The starting design is a nanobody set against a putative short chain dehydrogenase/reductase family oxidoreductase from Gammaproteobacteria, and it uses all three CDRs and part of its framework to hold a largely helical patch. Both chains are numbered sequentially, with no antibody scheme. Every structure and outcome here comes from comparing computed models, and nothing has been measured.

Target sequence: MKGIVVITGAASGIGAAVVKTELTQAKRHIVAIDIDEAGLDCIKQSLTADEKERITFCCIDLTDINAMQAAVSGFCCRGDGVDKIIISHALSNENQIDQQSVWDRVLDVNLHSTQRFLAALEPHINIHGRVVILSSVLGKAGKVSNSAYCVSKHGLLGLVKSLALDWAPRKITVNAVMPCWVDTPMLRRELAPQADALGITVDRMIRQIKKRIPLKQLVKDSDVADTIAFLTSSSAAMITAQGIVIDGGFGCGV

Starting nanobody: QVQLQESGGGLVQAGGSLRLSCAASGRIFGILIMAWFRQTPGKEREFVAAIMLDFDIPLYADSVKGRLTISRGNAKNTVSLQMNVLKPDDTAVYYCAAVRKLRGEWSQYWGQGTQVTVSS

Here is the predicted structure of the unmutated complex.
């Protein structure tokens, strides 16, 4: 019996890459969840007819508890259970310590909604299930103007460790991935004002960043998705409670 | 709001070395980059070197690659530019700059500059 795969943050970035990777594997039905309806529609339009039959799109705000619970009841009523859960939704807003509304929103999206969503899914997770949560290298380190984001990503590592122990009797593994320097349009948009201020190109800045990465490349969305595919496979049955850094060796050097 | 003070300029023989320093003060919160530019009379300021403060990633202009090293200084909010094997073409006023992002707003700040003169 094959359960479903549930992917949050599915409309873009790493979440979208996970959708594509799951579509290339053994037939499991995919539930793709995001707040971004246009982004989900873009993915749907890119799929073949066969791929479209394997995926359900769910456009909801996961911080809306009633909408989230209704969605879980809907896609879990199939009776097959849940084999894989990939949590990749996040809000990356910067904040100062006095910006209470930004603080609350970042924690609600990144941390509280994840806890509530996993609580709603928990009765449906099959024996040998797999849970992977996207944290960040900021789950272990700090960054200026990012106290809420850093707290949320640190908190997810604590959640991973505790749930891994709680769910081990059911042979469910719970892990985090911790990427850095992922090549995305978002990275390029963040670099553009800095490059402009220096009178150089974004590509020039990226070239210098690559030199500090031991593997000499930015991390691709597909690199993260491939690691998630491994962590959610039978080959990773003894890997649980871990935070797996995906940074090309960047954080190792001095 | 951000004040930048350069030091360490002066006269040096070709082939010699200088170490420039820049100290930031005031509302320094949110600075992402500290940089050095230089300007010779009649020309526009040109980028020399920068350090991205998030992970201390150095950036260099091609014209100075291998001869100049930017790093964090010993004091907080300080960056240094170590300049080796100096050439007469390196003669310029060197300016410290900072790029700040705070509450979604980008701003750039400049020091008053320090003269570096390389004699042949």
């Amino acid at each position: 019996m094959k359960g479903i795969v549930v992917i949050t943050g599915a409309a873009s970035g790493i979440g979208a890459a996970v959708v594509k990777t799951e579509l290339t594997q053994a037939k499991r039905h995919i539930v793709a969840i995001d707040i971004d309806e246009a982004g989900l529609d873009c993915i749907k339009q890119s799929l073949t007819a066969d791929e479209k039959e394997r995926i359900t799109f769910c456009c909801i705000d996961l911080t809306d508890i009633n909408a989230m619970q209704a969605a879980v009841s809907g896609f879990c009523c199939r009776g097959d259970g849940v084999d894989k859960i990939i949590i990749s939704h996040a809000l990356s807003n910067e904040n100062q310590i006095d910006q209470q509304s930004v603080w609350d929103r970042v924690l609600d999206v990144n941390l509280h909604s994840t806890q509530r969503f996993l609580a709603a899914l928990e009765p449906h997770i099959n024996i040998h299930g797999r849970v992977v949560i996207l944290s960040s290298v900021l789950g272990k380190a700090g960054k200026v103007s990012n106290s809420a984001y850093c707290v949320s990503k640190h908190g997810l590592l604590g959640l991973v460790k505790s749930l891994a122990l709680d769910w081990a009797p059911r042979k469910i593994t719970v892990n985090a991935v911790m990427p850095c320097w992922v090549d995305t349009p978002m990275l390029r948009r963040e670099l553009a004002p800095q490059a402009d201020a220096l009178g150089i190109t974004v590509d020039r800045m990226i070239r210098q960043i690559k030199k500090r990465i031991p593997l000499k490349q930015l991390v691709k969305d597909s690199d993260v998705a491939d690691t998630i595919a491994f962590l959610t496979s039978s080959s990773a049955a003894m890997i649980t409670a871990q935070g797996i850094v995906i940074d090309g060796g960047f954080g190792c050097g001095v | 709001q951000v004040q930048l003070q350069e030091s360490g300029g002066g006269l040096v023989q070709a082939g010699g070395s200088l170490r420039l320093s820049c100290a930031a003060s005031g509302r320094i919160f949110g600075i992402l980059i500290m940089a050095w530019f230089r300007q010779t009379p009649g020309k526009e300021r040109e980028f020399v070197a920068a350090i991205m403060l998030d992970f201390d990633i150095p950036l260099y202009a091609d014209s100075v690659k291998g001869r100049l090293t930017i790093s964090r200084g010993n004091a907080k909010n300080t960056v240094s530019l170590q300049m080796n094997v100096l050439k007469p073409d390196d003669t310029a006023v060197y300016y410290c700059a900072a790029v700040r992002k705070l509450r979604g707003e980008w701003s750039q700040y400049w020091g008053q500059g320090t003269q570096v003169t390389v004699s042949s």

The binder's I33, F37, F47 and A50 gather around the target's L198. CDR2 lies across the target's M205, Q208, I209 and R212 and extends to W181 and F250. CDR3 covers the target's P193, Q194 and A197 and reaches a polar loop running from E94 to Q99. This design is the first incumbent, the best so far, on which each new replacement is made.

The first round changes K to R at position 101, in CDR3, and predicted affinity stays about level. The lysine lies against the target's E94 and forms salt bridges with both E94 and E190. Arginine keeps the packing and the bridge at E94 but gives up E190, apparently at little cost. The incumbent stands.

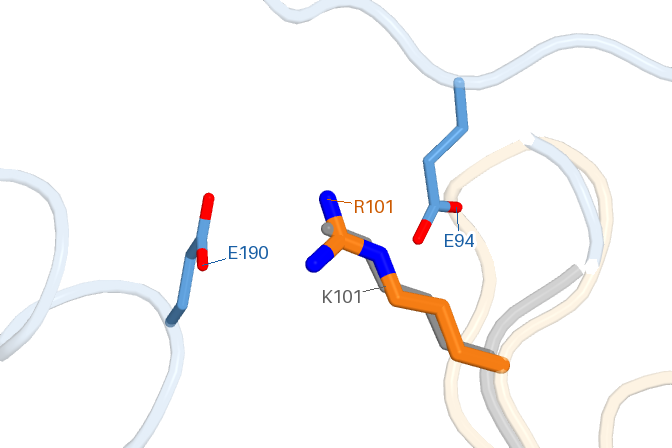
K to R at position 101 beside the target's E94 and E190, with the old side chain gray, the new one orange and target residues blue. The close-ups each come from a single predicted structure, whose polar contacts are dashed; the text follows the consensus of the predictions, so the two can differ.

Changing R to Q at position 103, also in CDR3, is predicted to be harmless. The arginine rests on the target's Q96 and Q99 and pairs with D98, whereas the shorter, neutral glutamine only grazes Q99. A like-charge approach between the binder's K65 and the target's K211 also disappears. Either that relief offsets the loss or these polar contacts are worth little, and with no gain R103 stays.

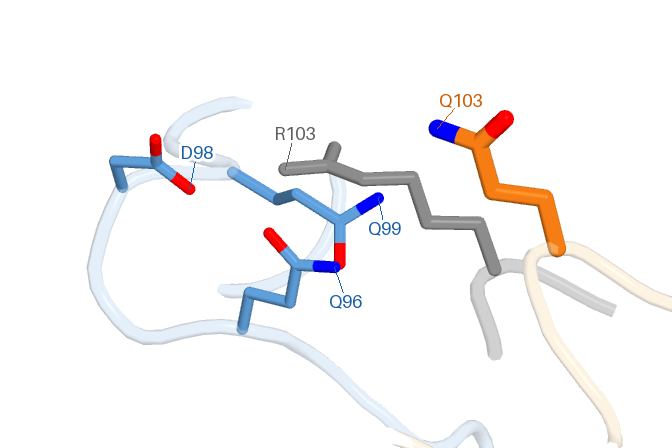
R to Q at position 103, with the target's Q96, D98 and Q99.

Next comes I to S at position 33, in CDR1, which is expected to hurt. Isoleucine fits against the target's Q194 and L198, and serine hardly reaches either. The binder's M52 also loses the target's I209, although I57 picks up Q208. A small polar side chain probably leaves a gap in the nonpolar pocket around L198, and the isoleucine is kept.

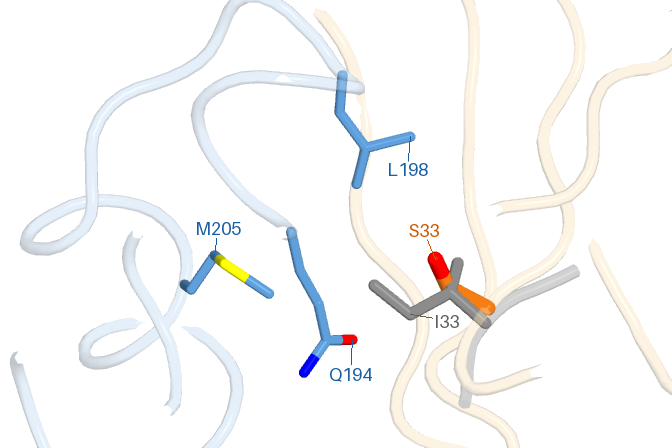
I to S at position 33, with the target's Q194, L198 and M205.

With K to H at position 101, predicted binding hardly moves. Histidine trades the lysine's packing and salt bridges for a hydrogen bond to the target's E94. Since histidine is mostly uncharged, this suggests that the site does not need a positive charge despite its acidic neighbors. The incumbent is unchanged.

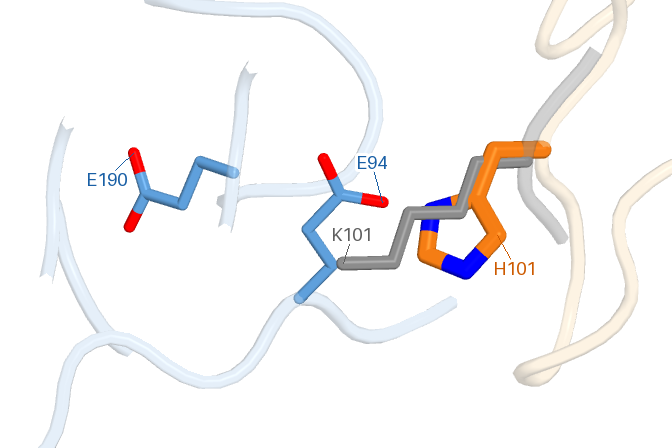
K to H at position 101, with the target's E94 and E190.

K to L at position 101 is predicted to boost binding. Leucine still sits against the target's E94, with no salt bridge to it or to E190. Lysine, arginine and histidine all pay to shed water at an interface, and their polar bonds may only just repay that cost, while leucine offers packing more cheaply. The L101 design becomes the incumbent.

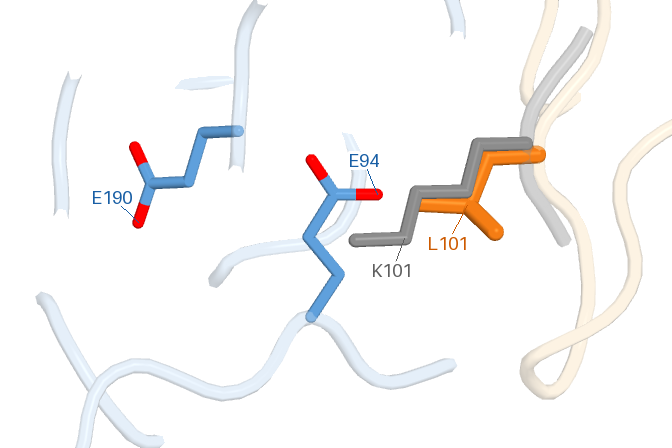
K to L at position 101, with the target's E94 and E190.

In CDR2, F to L at position 55 leaves predicted affinity much as it was. Like phenylalanine, leucine touches the target's W181 and F250, and its backbone hydrogen-bonds to R212. Nearby, the binder's M52 loses I209, its I57 loses W181, and its D54 no longer pairs with K143. The aromatic ring seems dispensable, but leucine brings no advantage and is not adopted.

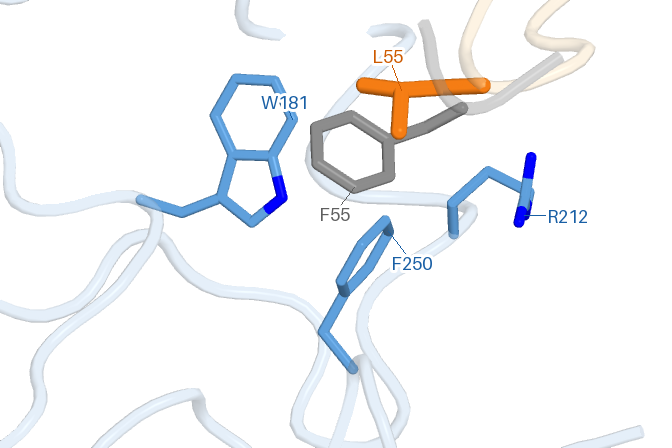
F to L at position 55, with the target's W181, R212 and F250.

The following round tries V to I at position 99, in CDR3, and is predicted to be harmless. Valine meets the target's A197, and the extra carbon of isoleucine reaches L198 as well, while the binder's Q108 stops packing against A197. This looks like an even exchange, and the incumbent keeps its valine.

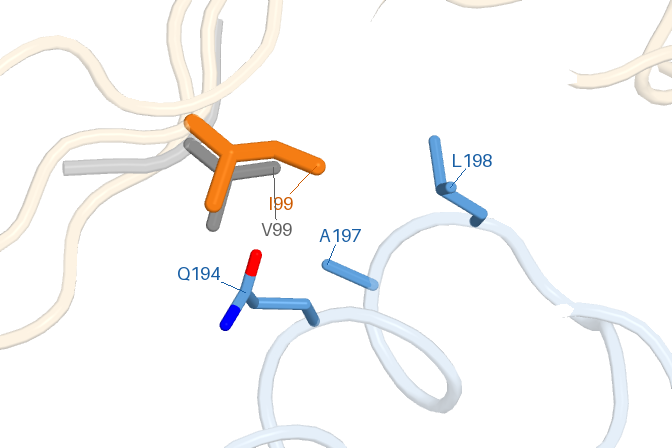
V to I at position 99, with the target's Q194, A197 and L198.

When the replacement is F to A at position 55, predicted affinity increases. Alanine only brushes the target's W181, R212 and F250, and the backbone hydrogen bond from this position is gone. The binder's P58 now lies against R212, while D54 loses its salt bridge to K143 and Q108 its packing on A197. The contacts alone do not explain the gain. Perhaps phenylalanine and leucine are both bulky enough to keep the loop from settling. A55 joins L101 in the incumbent.

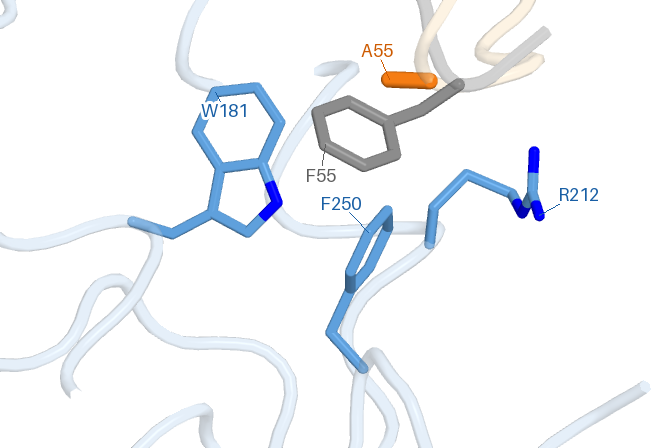
F to A at position 55, with the target's W181, R212 and F250.

Next door, D to T at position 56 is predicted to diminish binding. The backbone hydrogen bond to the target's R212 survives, but the binder's I57 loses touch with F250. Threonine's branched side chain may suit the shape of this loop less well, or the negative charge may be useful near R212, though no salt bridge is modelled. D56 remains.

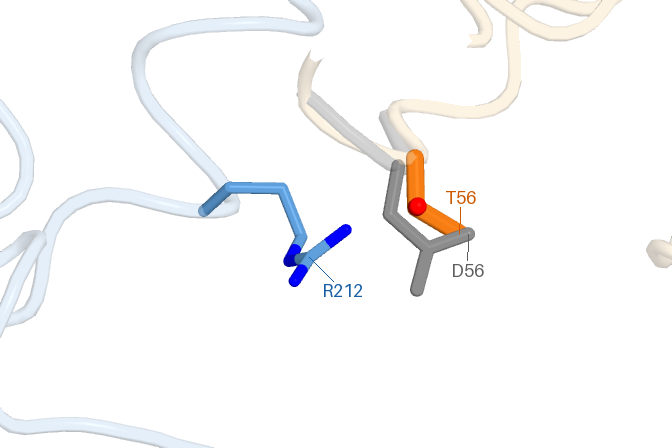
D to T at position 56, with the target's R212.

Further along CDR2, L to F at position 59 is expected to hurt badly. Both side chains lie on the target's M205 and Q208, but with phenylalanine present the binder's M52 loses M205 and I209. The larger, rigid ring plausibly props the surfaces apart at its neighbor's expense. The replacement is dropped.

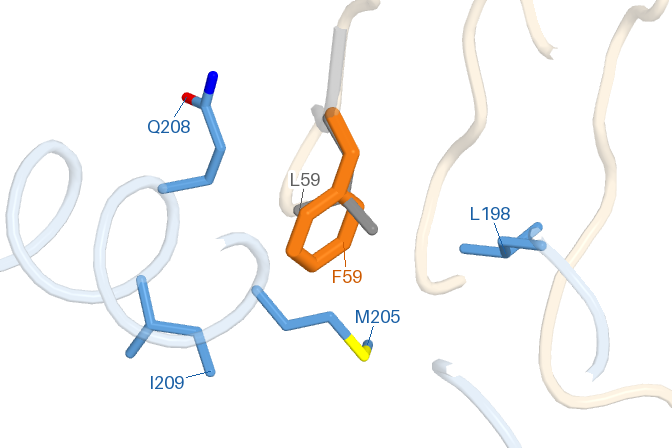
L to F at position 59, with the target's L198, M205, Q208 and I209.

Back in CDR3, W to H at position 106 is predicted to be harmful. Tryptophan spans the target's P193 and Q194, while the smaller, more polar histidine covers only P193. The binder's L32 gains Q194 and its Q108 regains A197, but these apparently cannot make up for the broad indole face. The incumbent holds.

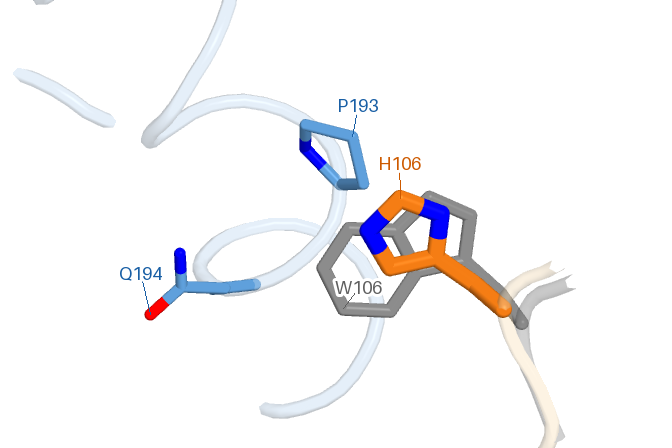
W to H at position 106, with the target's P193 and Q194.

For L to E at position 59, predicted affinity decreases sharply. The model cannot place this variant on the target with confidence, so there are no new contacts to interpret. A likely reason is that a charged carboxylate is a poor substitute for leucine's snug, nonpolar fit against the target's M205 and Q208. Leucine stays.

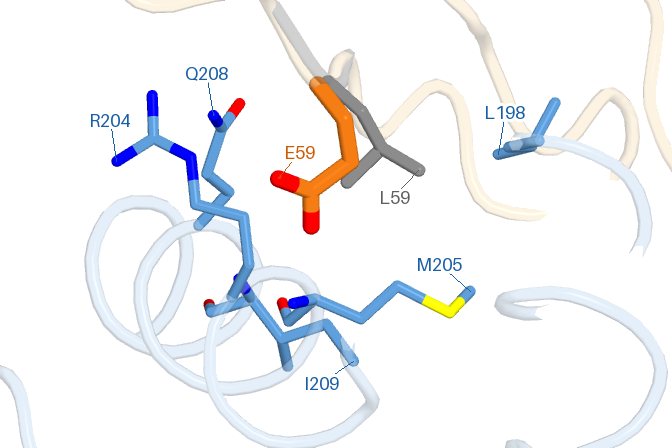
L to E at position 59, laid onto the earlier design's pose, with the target's L198, R204, M205, Q208 and I209.

In CDR1, F to I at position 29 is expected to help. Phenylalanine presses on the target's Q96 and V144, whereas isoleucine makes only glancing contact with Q96 and S145. No new packing accounts for the improvement, though less bulk against these target loops may let the rest of the binder sit more comfortably. I29 is carried forward with A55 and L101.

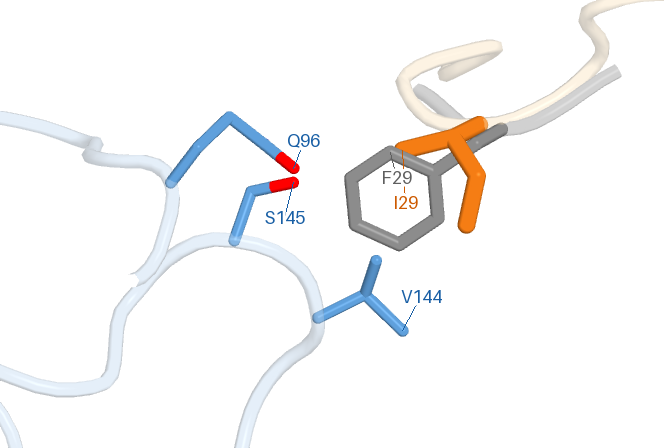
F to I at position 29, with the target's Q96, V144 and S145.

L to Y at position 59 is predicted to be very harmful. Tyrosine keeps the leucine's contacts with the target's M205 and Q208, but, as with phenylalanine, the binder's M52 comes away from M205 and I209. Its R103 also loses Q99, while D54 gains V144. Taken with the other replacements here, this suggests a site that needs both leucine's size and its nonpolar character. The incumbent is retained.

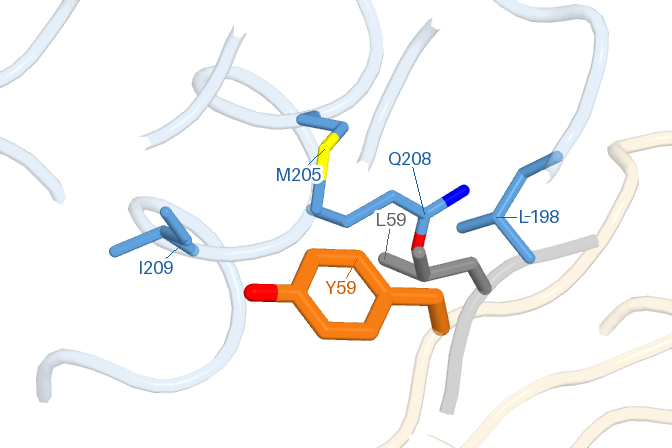
L to Y at position 59, with the target's L198, M205, Q208 and I209.

The best design overall therefore carries F to I at position 29, F to A at position 55 and K to L at position 101. Its predicted binding is far better than that of the start, and its interface is modelled with confidence, with the salt bridge from the binder's D54 to the target's K143 present again.

Final nanobody: QVQLQESGGGLVQAGGSLRLSCAASGRIIGILIMAWFRQTPGKEREFVAAIMLDADIPLYADSVKGRLTISRGNAKNTVSLQMNVLKPDDTAVYYCAAVRLLRGEWSQYWGQGTQVTVSS

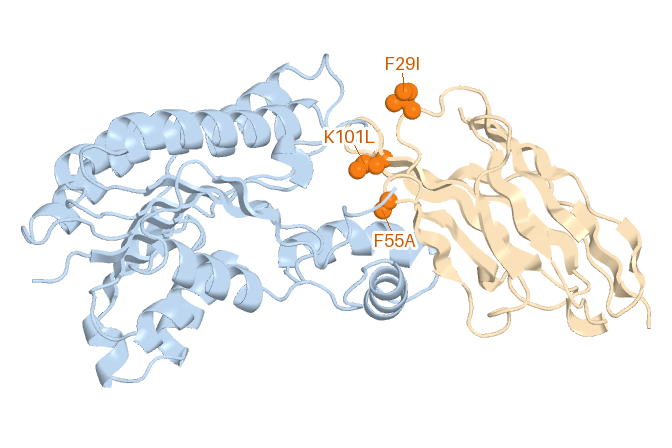
The final complex, with the target pale blue, the binder pale orange and the side chains that differ from the start as orange spheres.

For this target, the predictions favor a closely fitted nonpolar core. The binder's I33 belongs against the target's Q194 and L198, alongside the untested F37, F47 and A50. Leucine at binder position 59 suits M205 and Q208 while leaving M52 free to reach M205 and I209. A broad ring at 106 is preferred over the target's P193 and Q194, and aspartate fares better than threonine at 56, by R212.

Around that core, the models prefer modest nonpolar side chains: isoleucine at binder position 29, alanine at 55 and leucine at 101. Position 99 accepts valine or isoleucine, and the salt bridges from 101 and 103 appear dispensable. What they disfavor most is an aromatic or acidic residue at 59, followed by smaller, more polar side chains at 33 and 106 or threonine at 56.